# Minibinder recognition of a carboxypeptidase regulatory-like domain-containing protein

The target was a carboxypeptidase regulatory-like domain-containing protein from Planctomycetia.

Target sequence: MNRSWIPTRRHSCFGLLLLAAIASTVGCGDNRRQGIEGTVTFDGQPVPNGNISFIPQGDARGPTAGAVIKDGRFTIDRARGTFTGTFRVEIVAARETAETVADPVTGERVSLREQYIPAKYNVQSELTAEIEAGGSNRLKYELTSK

Starting minibinder: MAEDIAKFLLLLKKYIRKNFDLDDDSEIEVFYQNYDGHLYFYFQFEKDGQHYIFYVYFESEEEIKEYLKLLQ

Modelled complex:
Amino acid sequence: MNRSWIPTRRHSCFGLLLLAAIASTVGCGDNRRQGIEGTVTFDGQPVPNGNISFIPQGDARGPTAGAVIKDGRFTIDRARGTFTGTFRVEIVAARETAETVADPVTGERVSLREQYIPAKYNVQSELTAEIEAGGSNRLKYELTSK
Amino acid sequence: MAEDIAKFLLLLKKYIRKNFDLDDDSEIEVFYQNYDGHLYFYFQFEKDGQHYIFYVYFESEEEIKEYLKLLQ
Repeated sequence: MNRSWIPTRRHSCFGLLLLAAIASTVGCGDNRRQGIEGTVTFDGQPVPNGNISFIPQGDARGPTAGAVIKDGRFTIDRARGTFTGTFRVEIVAARETAETVADPVTGERVSLREQYIPAKYNVQSELTAEIEAGGSNRLKYELTSK
Repeated sequence: MAEDIAKFLLLLKKYIRKNFDLDDDSEIEVFYQNYDGHLYFYFQFEKDGQHYIFYVYFESEEEIKEYLKLLQ
């Protein structure tokens, strides 16, 4: 499986961008990875279901890491964590809408879910994180619709 | 336009299943974001205990039609 496939975001006609949490596999003795945990709220409410990604920035090395957000909480254990450094953080969450699309083969209608977190927290992210060795990396993101 | 979106989603799910060796019945969750007329379609799924999410970006709905022509 090739997971290094990442299209560029700057595109005139077509764009393919991989926002991925790709776990690296390293066996015993990979002590460089750091666990991360935290909370996410939107307009004061826990994000019920979402995704958070940590993307290396500047001098930070290692893989992108990420987790699902459930009831405003996320956890990335050390085995799936980042190295130390500065990371760009992207947060997305979806909700049901009244729109549906039909499966072209079966004709079944399914609800089309909408990403509702403002772009400044994902595709235009202004969020960062500093991840440190040996500590609890407990983060708190209080997002707003404004 | 809803037909074009449905066709795009079907084809991209099929591509994802092939490239990640997913079972035909594997769940691939989809959601979208419209930001200033730009369309982002997110796909997320699980493989071997790992969570994957990525998106495909279009500057307009018309680009979806053009993309579908290239896949035929």

All structures and binding outcomes described here were computed by a predictive model, and none was measured.

Design 1. The binder received I5->L in its first helix and E63->N in its second. I5 had grazed target V101, and E63 target C13. The pair was predicted to be tolerated but brought no gain, so the starting design remained the current lead. Both replacements kept these faint contacts, suggesting that little depended on them.

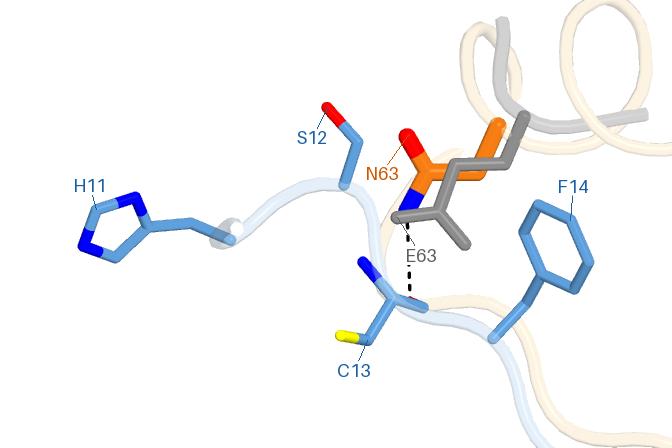
E63->N near target C13 and F14, with the old side chain gray, the new one orange and target residues blue. In every panel, a dashed line is a polar contact in that particular model; a bond that most other predictions lack is treated as absent in the text.

Design 2. F31->M and Y52->F altered the binder's first and third strands. F31 had rested against target V92, A94, R113 and Q115, while Y52 only brushed target A21 and I22. The design was far inferior by the score and was dropped. No reliable complex emerged. Losing the well-surrounded ring of F31 was the likelier cause, although the edits were not separated.

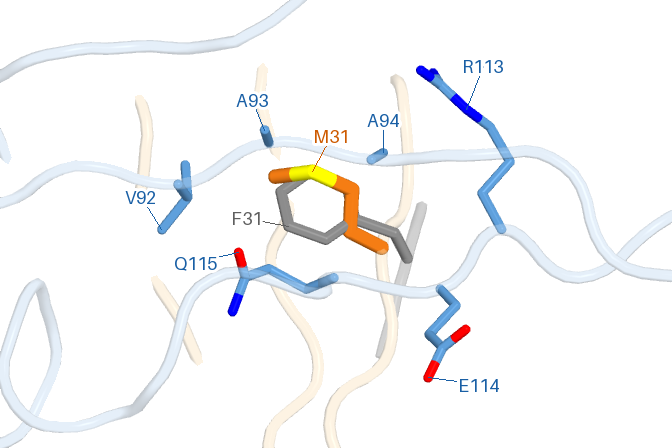
F31->M among target V92, A94, R113 and Q115.

Design 3. I53->V and F54->Y changed neighbors in the binder's third strand. I53 had touched target N51 and formed a backbone hydrogen bond with target A20; F54 lay against target L18. Predicted binding was much weaker, and the edits were discarded. The model could not place the binder with confidence, leaving it unclear whether the shorter side chain or the added hydroxyl was responsible.

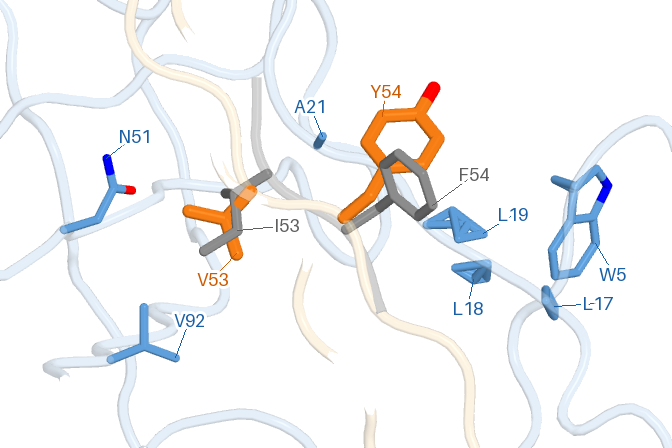
I53->V and F54->Y near target L18, L19 and N51.

Design 4. H51->Y and Y67->W enlarged two binder rings. H51, in the third strand, had hydrogen-bonded to target N51 and touched V68, while Y67, in the second helix, met target F14. The combination was predicted to be severely damaging and was set aside. With no dependable binding geometry to inspect, crowding at either site was only a possible explanation.

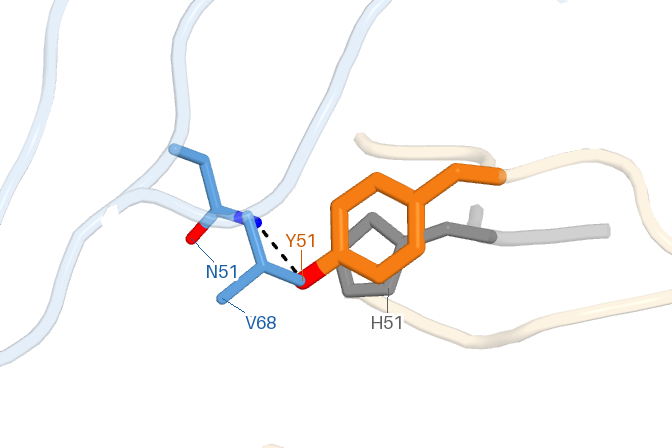
H51->Y beside target N51 and V68.

Design 5. F31->Y and Y35->H both fell in the binder's first strand. F31 had occupied the patch around target V92 and A94, and Y35 leaned on target A119 and Q124. By the score this design fell far below the current lead, which stood. The binder's placement became uncertain. Position 31 had now featured in two large losses, hinting that its snug site suited neither a flexible chain nor an extra hydroxyl.

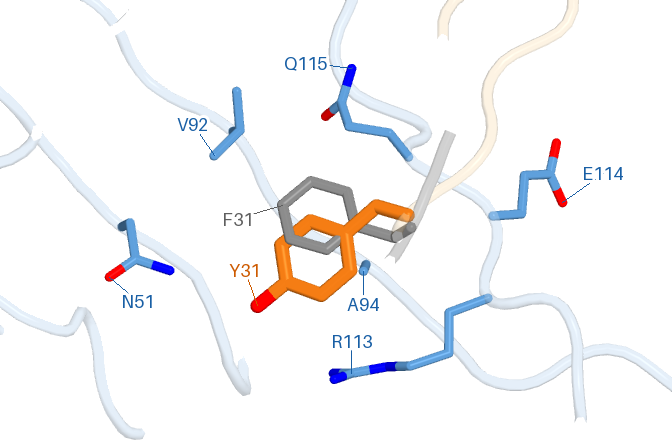
F31->Y with target V92, A94, R113 and Q115.

Design 6. F20->Y in the binder's first helix accompanied Y32->N in its first strand. F20 had no consistent target partner. Y32 had hydrogen-bonded to target E99, lain along L112, R113 and E114, and paired through its backbone with R113 and Q115. The design was predicted to bind far more weakly and was abandoned. No trustworthy complex formed. Asparagine probably lacked tyrosine's reach and broad surface, though an effect of F20->Y on the fold could not be excluded.

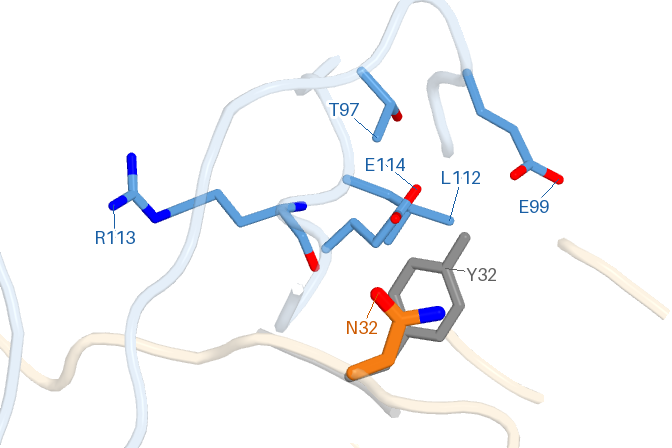
Y32->N near target E99, L112, R113 and E114.

Design 7. The edits were D36->E, in a binder loop with no regular target contact, and Y55->R, in the third strand. Y55 had touched target L17, L19 and V123, with a backbone hydrogen bond to L17. The pair was predicted to be advantageous and became the current lead. R55 gave up L17 but kept L19 and V123 and formed a salt bridge with target E90, while E36 remained unengaged. Arginine's ability to combine nonpolar contact with a charged tip plausibly explained the gain, although it was not tested alone.

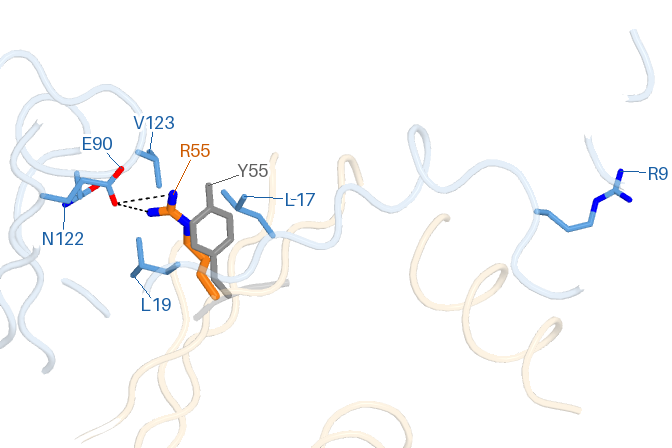
Y55->R with target L17, L19, E90 and V123.

Design 8. Y52->F returned in the binder's third strand, with L70->M in its second helix. In the current lead, Y52 lay against target A21, I22 and A23, and L70 against target F14. The score was essentially unchanged, and neither edit was kept. Both positions lost their contacts, which therefore appeared dispensable. This also strengthened the case against F31->M in design 2.

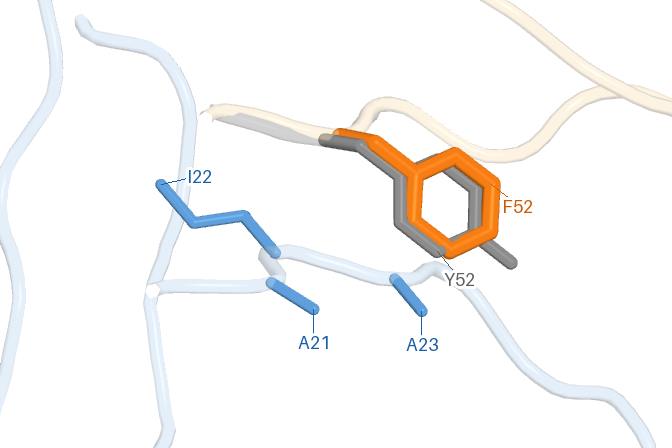
Y52->F beside target A21, I22 and A23.

Design 9. K14->H in the binder's first helix was combined with Y35->H in its first strand. K14 had no lasting target contact, whereas Y35 touched target A119 and Q124. Predicted to bind more tightly, this design became the current lead. H14 hydrogen-bonded to target D103 and touched V105; H35 retained A119 and hydrogen-bonded to Q124. The binder also settled differently, its M1, A6 and K7 gaining contacts with target E99, L112 and V101, respectively. Histidine's compact, hydrogen-bonding ring may have helped at either site. The result also pointed to F31->Y as the likelier liability in design 5.

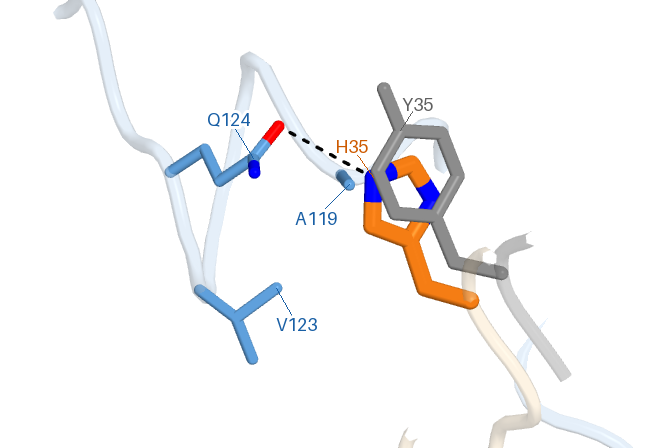
Y35->H with target A119, V123 and Q124.

Design 10. Y57->A and Y67->M removed rings from the binder's third strand and second helix. Y57 had skimmed target G15 and L17, and Y67 target R9. Predicted binding held level, so the current lead was retained. A57 lightly met target L16 and L17, while M67 had no persistent partner. Neither ring seemed necessary.

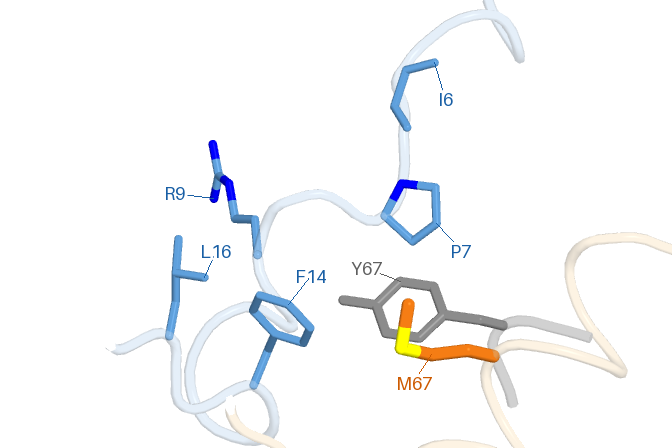
Y67->M near target R9, F14 and L16.

Design 11. Q44->L and I53->H edited the binder's second and third strands. Both old residues had met target N51, Q44 through a hydrogen bond. The edits were predicted to be tolerated, without benefit, and were not adopted. The binder moved: L44 rested on N51, H53 grazed target S53 and V92, and binder Y32 gained a hydrogen bond to target E114. The bond to N51 was apparently expendable or compensated.

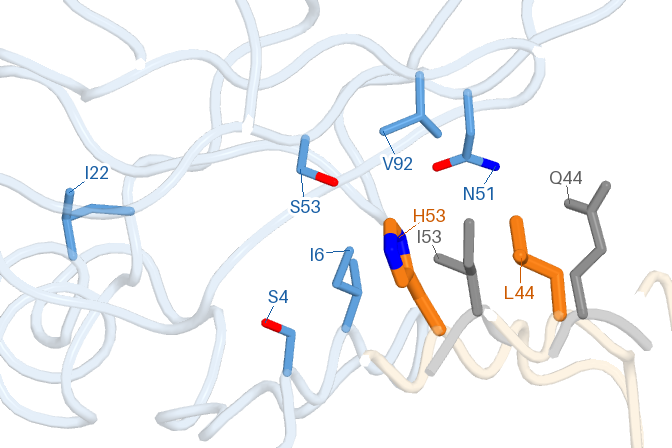
I53->H and Q44->L around target N51, S53 and V92.

Design 12. I53->H was paired with Y57->P in the binder's third strand, where I53 had touched target N51 and Y57 brushed G15 and L17. The design was neither superior nor inferior by the score and was not carried forward. In a repositioned complex, H53 kept N51, P57 lost contact, and binder Q44 lost its hydrogen bond. Proline usually disrupts strand pairing, so its acceptance suggested that little such pairing was needed here.

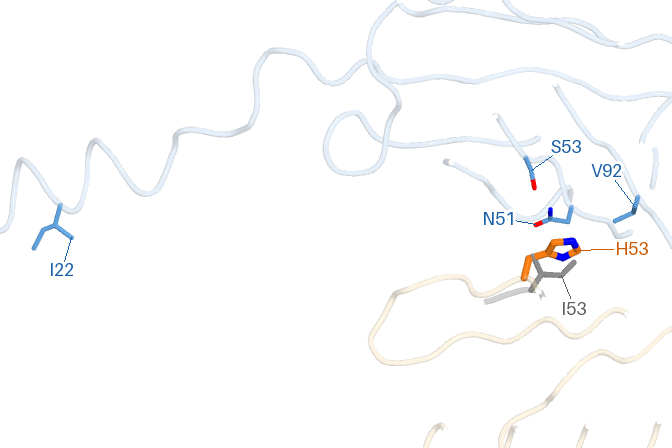
I53->H near target I22, N51, S53 and V92.

Design 13. L10->H and Y15->L changed the binder's first helix. L10 had nestled among target V101, D103, P104 and V110, while Y15 only grazed target S4. The pair was predicted to be damaging and was rejected. H10 reached just P104 and V105, and L15 had no stable partner. The binder moved, losing the contacts that M1, A6 and K7 had gained in design 9. A polar ring probably fitted this largely hydrophobic patch less well than leucine, although Y15->L may have contributed.

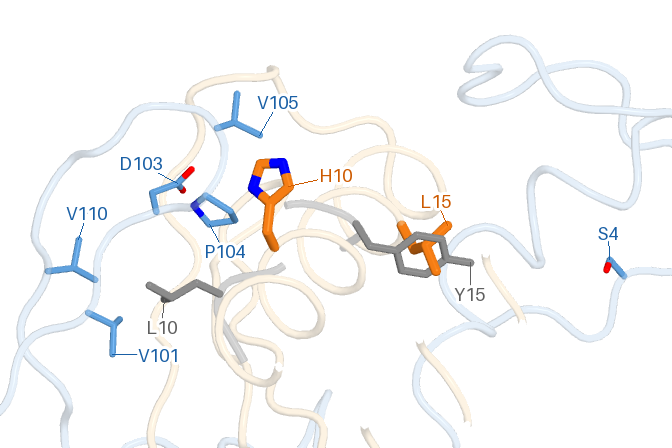
L10->H and Y15->L with target S4, V101, D103, P104 and V110.

Design 14. E63->V and Y67->H lay in the binder's second helix. E63 had no regular target partner, and Y67 made glancing contact with target R9. The score hardly moved, leaving the current lead in place. V63 brushed target C13 and H67 lay against F14, but these peripheral contacts seemed to add little.

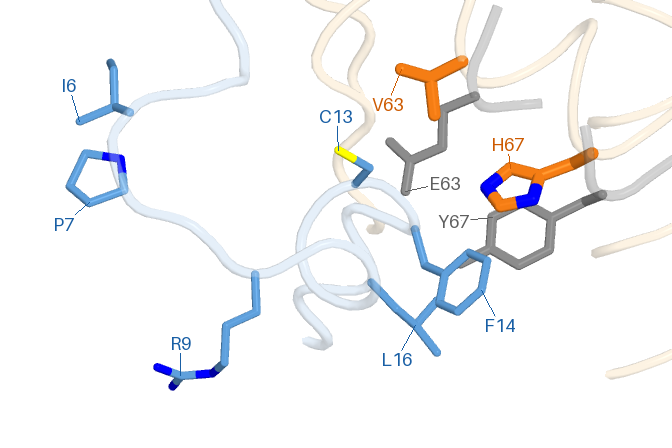
Y67->H and E63->V near target R9, C13 and F14.

Design 15. I53->H was combined with Y57->S, again replacing binder residues that touched target N51 and skimmed G15 and L17, respectively. These edits were predicted to be neutral and were not retained. As in design 12, the binder moved, H53 stayed against N51, and position 57 disengaged. Both positions thus appeared permissive.

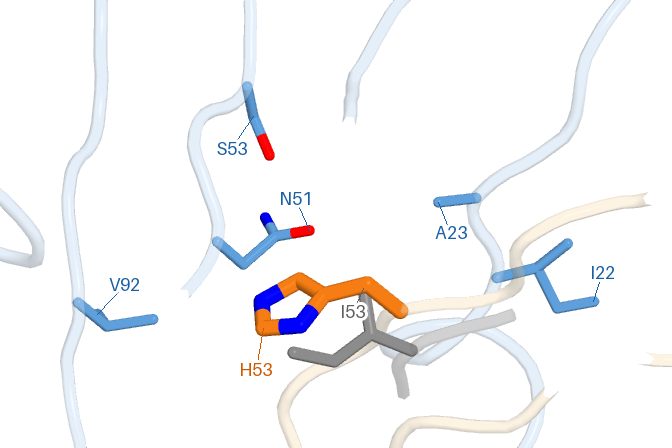
I53->H with target A23, N51, S53 and V92.

Design 16. Q50->N and V56->I were conservative edits in the binder's third strand. Q50 had no sustained target contact, and V56 lightly touched target L17. The design was predicted to bind about as tightly as the current lead and did not replace it. Neither new residue engaged the target consistently, in keeping with a minor role.

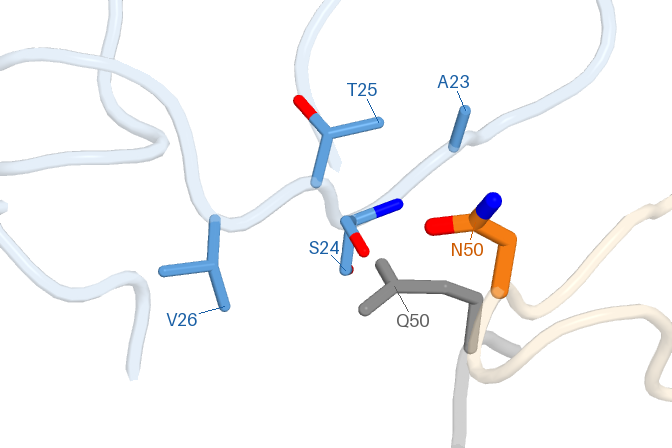
Q50->N near target A23, S24, T25 and V26.

Design 17. H35->L and H51->S altered the binder's first and third strands. H35 had touched target A119 and hydrogen-bonded to Q124; H51 had touched target V68 and hydrogen-bonded to N51. The pair was predicted to be tolerated, with no gain, and was not kept. The binder shifted and both bonds disappeared, although L35 retained A119 and S51 grazed V68. Neither bond seemed essential, which indirectly favored K14->H as the main contributor in design 9.

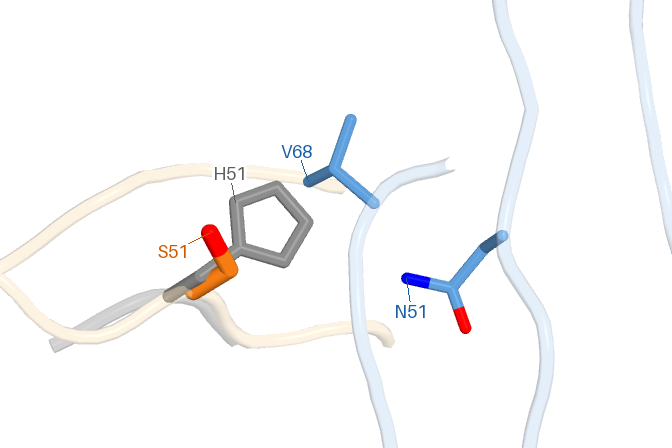
H51->S beside target N51 and V68.

The best design overall was design 9, carrying K14->H, Y35->H, D36->E and Y55->R. It was far superior to the start by the score, and its interface was predicted with confidence.

Final minibinder: MAEDIAKFLLLLKHYIRKNFDLDDDSEIEVFYQNHEGHLYFYFQFEKDGQHYIFRVYFESEEEIKEYLKLLQ

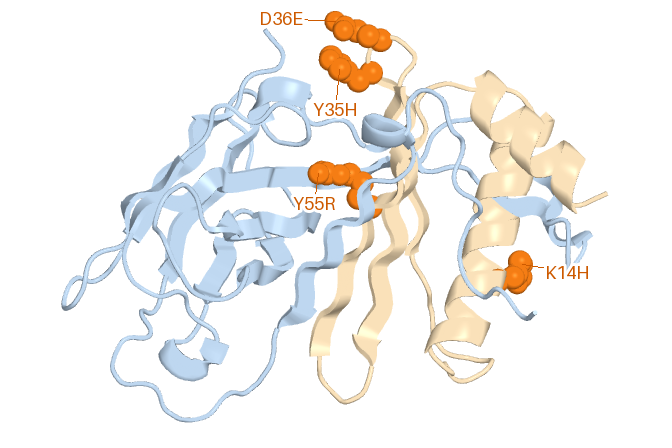
The final complex, with the target pale blue, the binder pale orange and side chains that differ from the start shown as orange spheres.

The predictions favored a binder that engaged this target with both its sheet and its first helix. In the sheet, they favored phenylalanine at 31 against target V92, A94, R113 and Q115, and tyrosine at 32 reaching target E99 while pairing its backbone with R113 and Q115. Binder Q33, Y40 and Y42 added contacts around target V92, Q115, N122 and V123, but were never varied. At 55, the favored side chain was long and positive, spanning target V123 and E90. In the helix, the predictions favored hydrophobic leucine at 10 against target V101, P104 and V110, and histidine at 14 bonding to D103, which also formed a salt bridge with binder K13.

Binder positions 35, 44, 52 and 57 accepted substitutions, as did 51, 53 and 67 in some combinations. The predictions argued against replacing F31, shortening Y32 or making position 10 polar, and against the pairs I53->V with F54->Y and H51->Y with Y67->W. Because every edit was made alongside another, these single-position preferences remained inferences.